The target is a CBS domain-containing protein, with this sequence: MRKMRVGDYKAVPVMVDERTSAYEAIVTMFVQDVGTLFVTKKDGDLAGVISRKDLLRSAMGKQSLDEIPVSIIMTRMPNLVTCTPDETLLDAAKKLIENQVDALPVVKRVKTEDGKEKLEVVGRITKTTITRAFVELGQEKSV

The binder starts as a 70-residue, two-helix minibinder: ESREERLKRYLRRFLKLDDALDEVFDEMIEKLLKNGSDPEARRKVARKYSKKFLDLYGDQYRVRRRILRA

Here is the predicted structure of the unmutated complex.
């Protein structure tokens, strides 16, 4: 149990672009079996995150889900909680609980040509991923 | 029932199972943090939640599959 790290358990991030409709986002969530989508700009930069709760709020509104782009309802980048591959699963679990979110983008800091930093999304880590990892550890038997 | 209304109903069902899985996660993590780094105690905590997690995860998987078939 000692060195369970985000980088060893992260999953491929599921991305949609800013113009994706709320309806398309819900379909993507069910087809890909995820509860959170990462919203990207055309250049691949992370613009925000949209959750099942965000989509349900939009579904209760007066507008058709086809008419609502995810960019209007997403949580934007400056307010996002993230983690890095080097963090432990328990560190990530604390963040999920403390911030009341179901998934964290897994990011790396990279330098741009102007010497500033930006965040590159390299994965996602979820409550289910963490629970499964510990459940599997508890079920280990001598072979 | 419209396409959108059916989708809303399935989303609510799916979210109920998420709430149950979140409870398993929260309880398990709380206990793991209380036990510090003792590996044997952590394995016992993980084993305690194994059946409940697998049952709920399986239920959610089956709900997802029914939704995709509809």
């Amino acid at each position: 149990m000692r060195k369970m790290r985000v980088g060893d358990y992260k999953a491929v991030p599921v991305m949609v672009d800013e113009r994706t409709s709320a309806y398309e986002a819900i379909v993507t969530m069910f087809v890909q079996d995820v509860g959170t989508l990462f919203v990207t700009k055309k250049d691949g930069d992370l613009a925000g995150v949209i959750s099942r709760k965000d989509l349900l709020r939009s579904a209760m509104g007066k507008q058709s889900l086809d008419e609502i782009p995810v960019s209007i309802i997403m949580t934007r980048m400056p307010n996002l909680v993230t983690c890095t591959p080097d963090e432990t699963l328990l560190d990530a679990a604390k963040k999920l609980i403390e911030n009341q979110v179901d998934a964290l983008p897994v990011v790396k800091r990279v330098k741009t040509e102007d010497g500033k930093e930006k965040l590159e999304v390299v994965g996602r880590i979820t409550k289910t991923t963490i629970t499964r990892a510990f459940v599997e550890l508890g079920q280990e038997k001598s072979v | 029932e419209s396409r959108e209304e059916r989708l809303k109903r399935y989303l609510r069902r799916f979210l109920k199972l998420d709430d149950a899985l979140d409870e398993v996660f929260d309880e398990m993590i709380e206990k793991l943090l209380k036990n510090g780094s003792d590996p044997e105690a952590r394995r016992k905590v993980a084993r305690k939640y194994s059946k409940k997690f697998l049952d709920l995860y399986g239920d959610q998987y089956r709900v997802r599959r029914r939704i995709l078939r509809a």

The site on the target is mostly helical. It has hydrophobic patches around Ile26, Phe30 and Leu56 and around Ala93, Ile97 and Phe134, along with polar residues such as Asp33, Arg52, Lys127 and Thr128. All structures and binding effects here are computed rather than measured, and they may be mistaken. Mutations are always in the binder, and each variant is compared with the parent sequence, the best design up to that point.

Does predicted binding rise with tyrosine in place of Phe53?

Result: Yes, it rises. In the binder's second helix, Phe53 packs against target Thr128, Thr131, Arg132 and Val135. Tyrosine keeps both threonines, trades the other two for Lys127, and hydrogen-bonds to the side chain and backbone of Thr128. A hydroxyl on the ring probably suits this polar surface. Tyr53 joins the parent sequence.

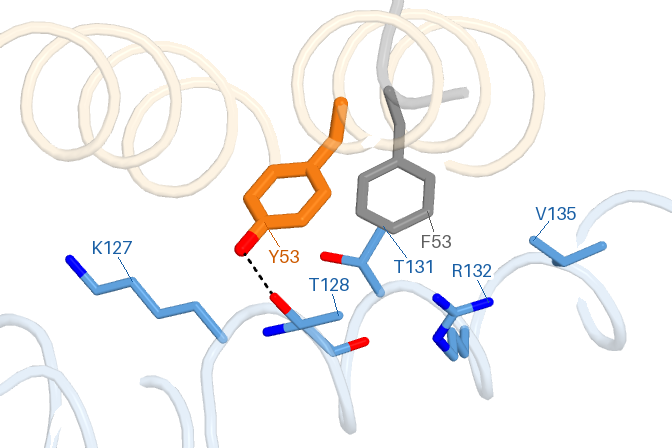
Tyrosine in place of Phe53 near target Lys127, Thr128 and Thr131, with the old side chain gray, the new one orange and target residues blue. Here and below, any dashes link polar atoms that lie close in one sampled model; the discussion ignores those that don't recur across predictions.

Suppose the budget covers only variants predicted to bind better. Do methionine in place of Leu7 and arginine in place of Tyr53 qualify together?

Result: They don't; predicted binding drops sharply. Met7 touches the same target residues as leucine: Tyr23, Ile26 and Phe30. Arg53 keeps only Thr131 and forms neither hydrogen bond to Thr128. That makes position 53 the likelier cause, though the pairing prevents a firm assignment.

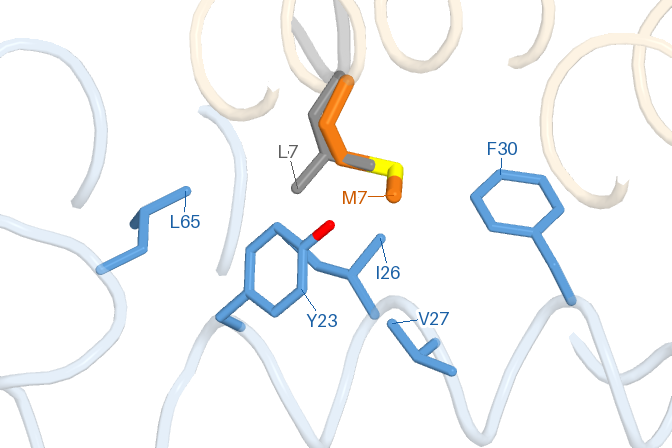
Methionine in place of Leu7, near target Tyr23, Ile26 and Phe30.

Is predicted binding increased, decreased or unchanged with tyrosine in place of Arg64?

Result: Decreased. In the second helix, Arg64 forms a salt bridge with target Asp33 and hydrogen-bonds to the backbone of Phe30 and Val31. Tyrosine lies against target Arg52 and Leu56 instead, and that packing apparently cannot replace the polar anchor.

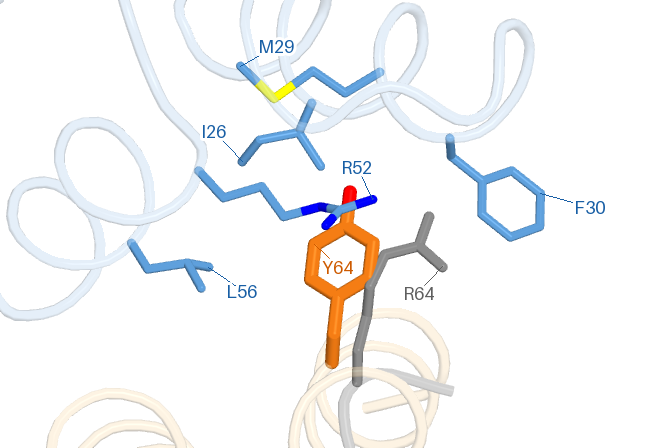
Tyrosine in place of Arg64 near target Phe30, Arg52 and Leu56, with the old binder overlaid on the new pose.

How does tyrosine in place of Arg3 rank against the parent sequence in predicted binding?

Result: Below it. Near the start of the first helix, Arg3 only grazes target Tyr23, whereas tyrosine packs against it. The contacts do not readily explain the decline, although removing a positive charge near target Asp66 may contribute.

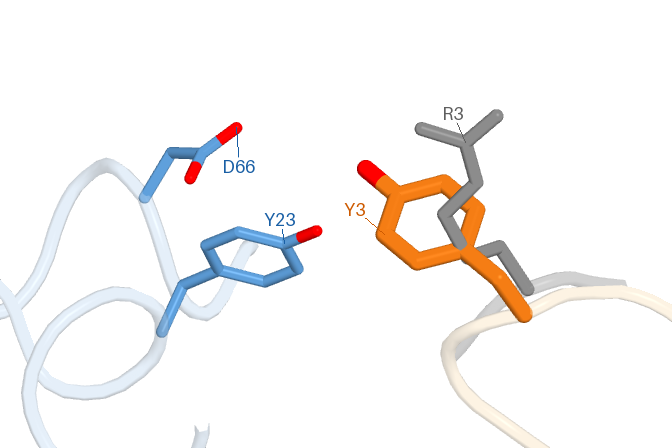
Tyrosine in place of Arg3, near target Tyr23 and Asp66.

Does glutamine in place of Phe25 raise predicted binding?

Result: No, it falls steeply. Phe25, in the first helix, rests on target Ala93, Ile97, Lys127 and Ile130. Glutamine keeps Lys127 and hydrogen-bonds to Thr128, but leaves the three hydrophobic residues, and the binder shifts position. A polar amide seems a poor substitute for the ring here.

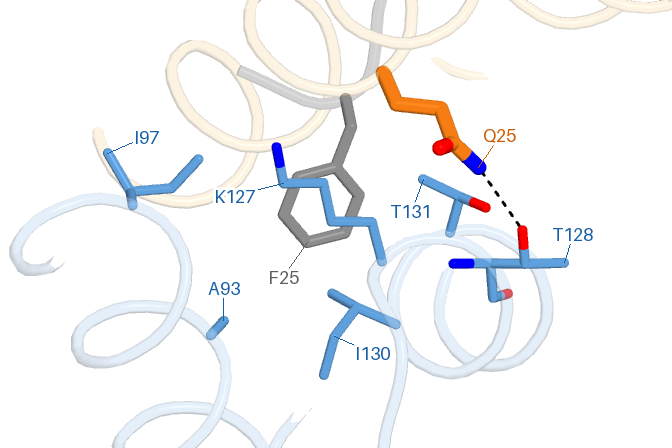
Glutamine in place of Phe25, near target Ala93, Ile97, Lys127, Thr128 and Ile130.

Would isoleucine in place of Phe25, with aspartate in place of Arg43, earn a place in a budget reserved for predicted gains?

Result: It wouldn't; predicted binding is far weaker. In the parent sequence, Phe25 covers its hydrophobic patch and Arg43 touches target Glu140. The variant has no reliable pose, so its contacts cannot be read. Isoleucine may fill the patch poorly, or aspartate may be repelled by the glutamate.

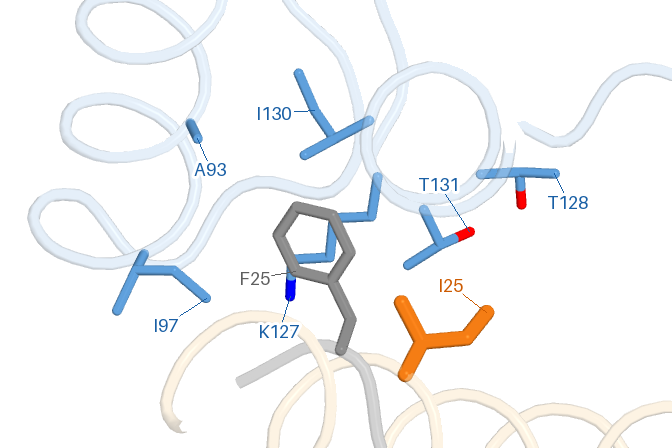
Isoleucine in place of Phe25, near target Ala93, Ile97, Lys127 and Ile130.

How would you classify the predicted effect on binding of lysine in place of Arg3 plus arginine in place of Lys8?

Result: Decreased. Arg3 brushes target Tyr23, and Lys8 packs on target Ala59 and hydrogen-bonds to its backbone. Neither replacement holds a steady contact, and binder Glu4 lets go of target Ser64 and Leu65. Both mutations preserve charge, so side-chain shape may matter at this end of the helix.

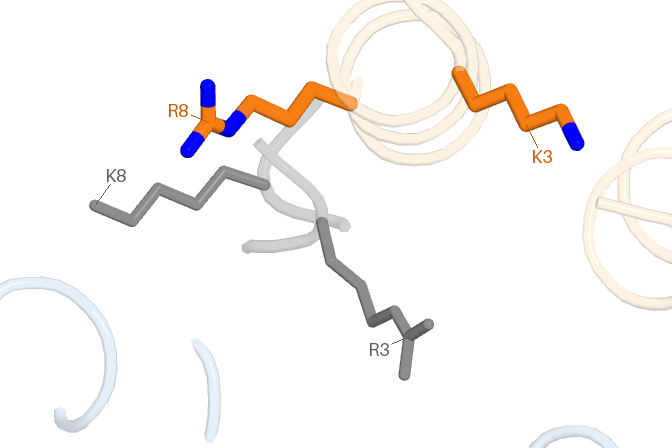
Arginine in place of Lys8 and lysine in place of Arg3, with the old binder overlaid on the new pose and no target residue close enough to draw.

Where does a variant with arginine in place of Leu21 and aspartate in place of Tyr61 rank in predicted binding?

Result: Above the parent sequence. Leu21 has no lasting target contact, while arginine reaches a hydrogen bond with target Thr128. Tyr61 only skims target Asp33. Both new residues sit near like charges, Arg21 by target Arg52 and Asp61 by Asp33. The added bond may outweigh that repulsion, but neither mutation can be credited alone. Both are carried forward.

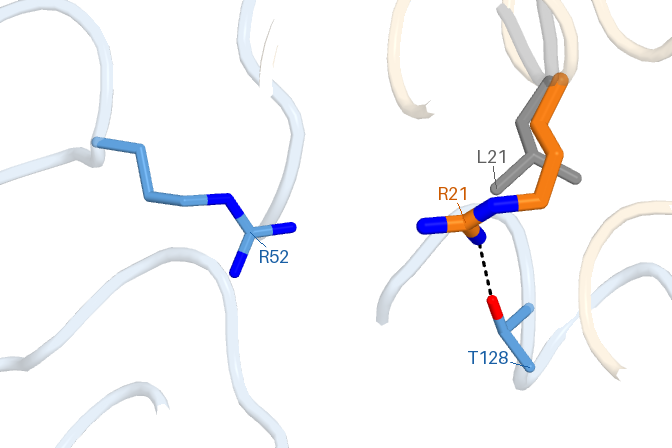
Arginine in place of Leu21, near target Arg52 and Thr128.

Is binding predicted to rise with leucine in place of Tyr57?

Result: No, it stays about flat. In the second helix, Tyr57 hydrogen-bonds to target Asp33 and packs on Thr128, whereas leucine makes only glancing contact with Thr128 and Arg132. The tyrosine's contacts appear dispensable, but with no gain the parent sequence stands.

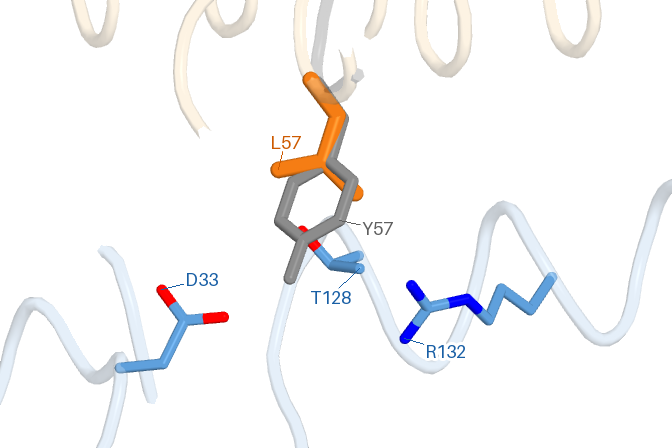
Leucine in place of Tyr57, near target Asp33, Thr128 and Arg132.

If only predicted improvements are funded, does valine in place of Ile29 with tryptophan in place of Leu68 qualify?

Result: It doesn't; predicted binding goes down. The shorter Val29 keeps target Ala93 and Ile97 but loses Leu90. The bulkier Trp68 keeps target Phe30 but loses Val31. Either loss of hydrophobic packing could be responsible.

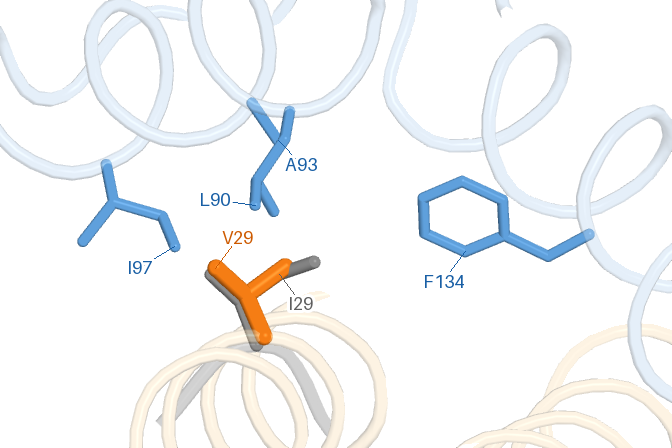
Valine in place of Ile29, near target Leu90, Ala93 and Ile97.

Does phenylalanine in place of Leu11 leave predicted binding increased, decreased or unchanged?

Result: Decreased. Leu11, in the first helix, nestles among target Ile26, Arg52, Leu55 and Leu56. Phenylalanine retains only Leu56 and meets Phe30, Ala59 and Met60 instead, while binder Glu4 loses contacts with target Ser64 and Leu65. The ring may be too large to sit where leucine does.

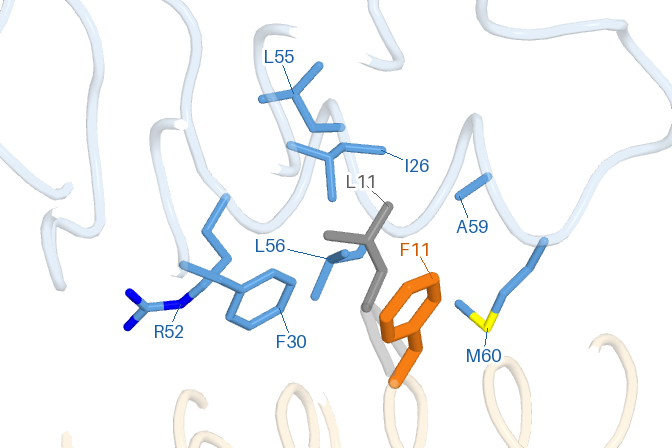
Phenylalanine in place of Leu11, near target Ile26, Phe30, Leu55, Leu56 and Met60.

With Arg21 and Asp61 now present, how does tyrosine in place of Arg64 rank in predicted binding?

Result: Far below the parent sequence. Tyrosine again moves to target Arg52 and Leu56, giving up the Asp33 salt bridge, the backbone hydrogen bonds and, this time, packing on Phe30. The repeat supports a need for arginine's polar contacts.

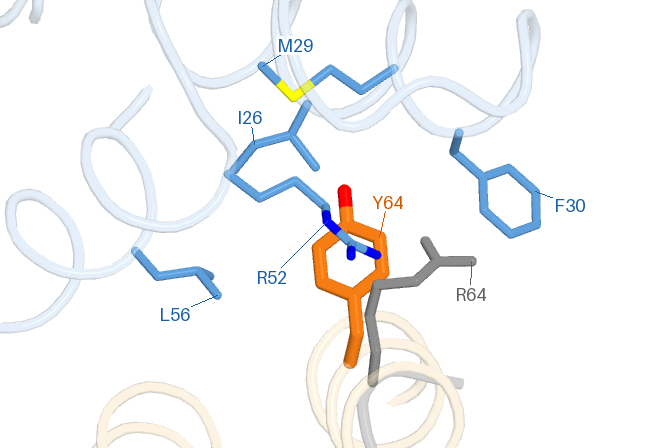
Tyrosine in place of Arg64 near target Phe30, Arg52 and Leu56, with the old binder superposed on the new pose.

Does predicted binding rise with glutamine in place of Arg21 and lysine in place of Arg64?

Result: No, it falls. Gln21 loses the hydrogen bond to target Thr128. Lys64 still touches target Asp33 and bonds to the Phe30 backbone, but lacks the salt bridge and the bond to Val31. Arginine's branched tip can engage more partners than lysine's single amine, although either mutation could account for the fall.

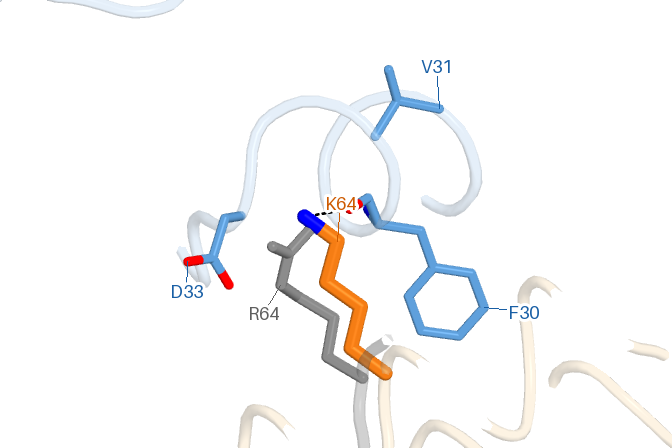
Lysine in place of Arg64, near target Phe30, Val31 and Asp33.

Does glutamine in place of Arg42 make the cut when only predicted gains count?

Result: It doesn't; predicted binding is essentially flat. In the second helix, both side chains pack against target Met1, a contact that seems not to need a positive charge. The parent sequence keeps Arg42.

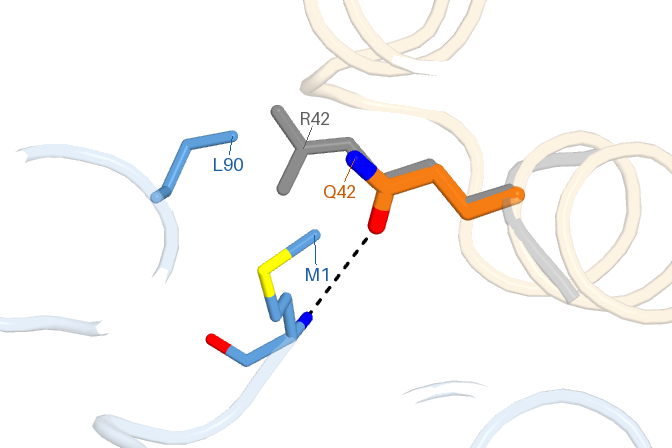
Glutamine in place of Arg42, near target Met1 and Leu90.

Which way, if any, does predicted binding move with phenylalanine in place of Leu15 and arginine in place of Asp59?

Result: It is greatly decreased. Leu15 packs on target Arg52, Lys53 and Leu56. Phenylalanine loses Lys53, and binder Glu4 again loses contacts with target Ser64 and Leu65. Binder position 59 has no steady target contact in either form. Crowding by the ring is plausible, but an indirect effect of the charge reversal cannot be excluded.

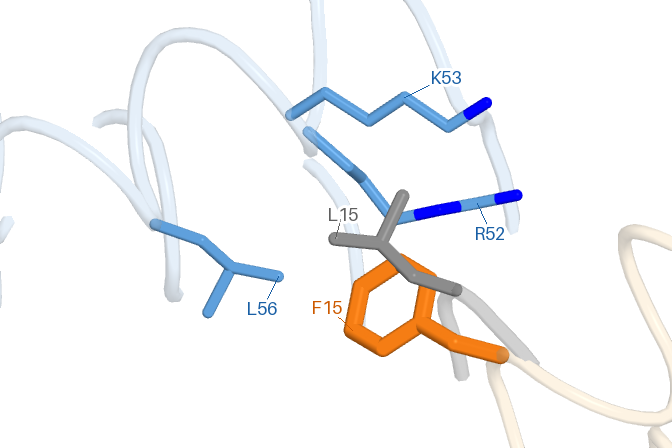
Phenylalanine in place of Leu15, near target Arg52, Lys53 and Leu56.

How does glycine in place of Ser50 compare with the parent sequence in predicted binding?

Result: About level. In the second helix, Ser50 lightly touches target Thr131, Phe134 and Val135, and glycine stays marginally in touch with Thr131 and Val135. The serine side chain probably contributes little. The mutation is not kept.

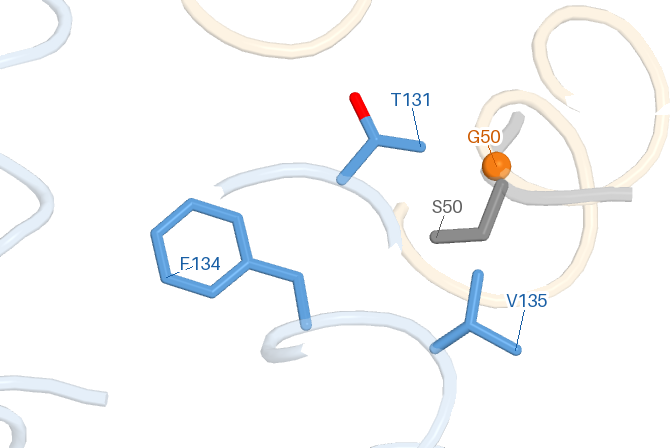
Glycine in place of Ser50, near target Thr131, Phe134 and Val135.

Does tyrosine in place of Asp18 strengthen predicted binding?

Result: No, it weakens it. Asp18, in the first helix, forms a salt bridge with target Arg52, though it also lies near the like-charged Asp102. Tyrosine hydrogen-bonds to Arg52 and packs on target Lys53. The charge pair appears to be worth more than these replacements.

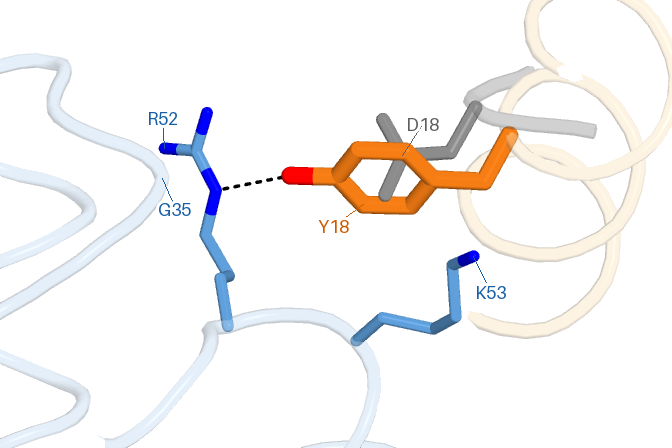
Tyrosine in place of Asp18, near target Arg52 and Lys53.

On a budget limited to better predicted binders, does valine in place of Tyr53 qualify?

Result: It doesn't; predicted binding goes down sharply. Valine touches target Thr131 and Val135, but loses Lys127 and all contact with Thr128, including the hydrogen bonds. Phenylalanine and tyrosine both pack on Thr128 while valine and arginine do not, suggesting that an aromatic ring gives the right reach and shape.

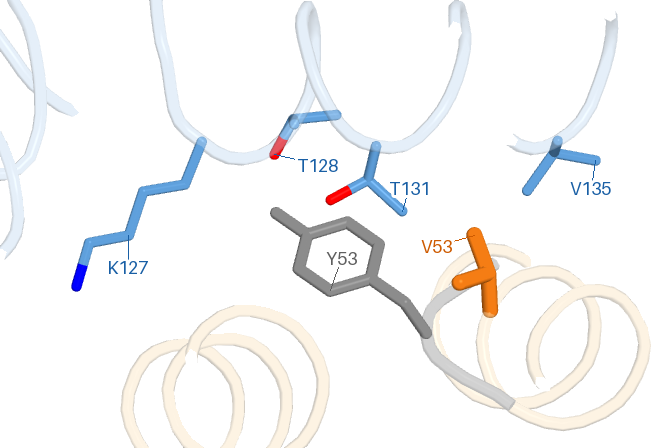
Valine in place of Tyr53, near target Lys127, Thr128, Thr131 and Val135.

The best design overall carries Arg21, Tyr53 and Asp61. It has a confidently modelled interface and is predicted to bind far better than the starting design: ESREERLKRYLRRFLKLDDARDEVFDEMIEKLLKNGSDPEARRKVARKYSKKYLDLYGDQDRVRRRILRA

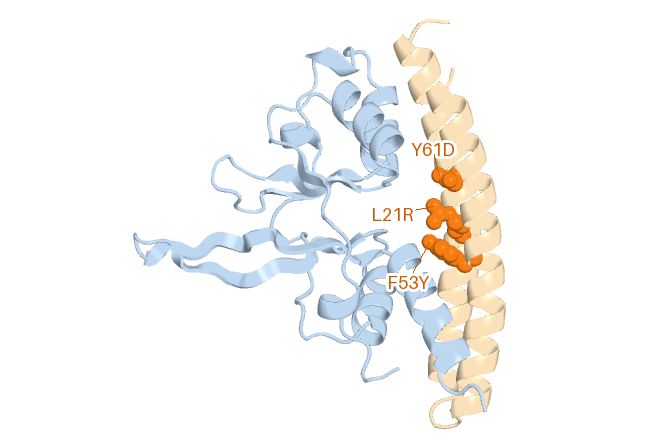
The whole final complex, with the target pale blue, the binder pale orange and side chains that differ from the start as orange spheres.

For this target, the predictions favor closely fitted hydrophobic side chains supported by specific polar contacts. Binder position 25 does best with phenylalanine against target Ala93, Ile97 and Ile130, and position 11 with leucine among target Ile26, Leu55 and Leu56. Binder Leu15, Ile29 and Leu68 also look worth keeping, though they change only in paired mutations.

The favored polar anchors are binder Tyr53 on target Thr128, binder Arg64 on target Asp33 and the nearby backbone, and binder Asp18 on target Arg52. Arg21 and Asp61 are favored as a pair, and Arg3 and Lys8 are best left alone. Binder positions 42, 50 and 57 tolerate the mutations tried.

The predictions argue against shrinking the aromatics at 25 and 53, putting a ring at 11, or trading the salt bridges at 18 and 64 for tyrosine. They also caution against dislodging binder Glu4 from target Ser64 and Leu65, a loss that accompanies many of the variants predicted to bind more weakly.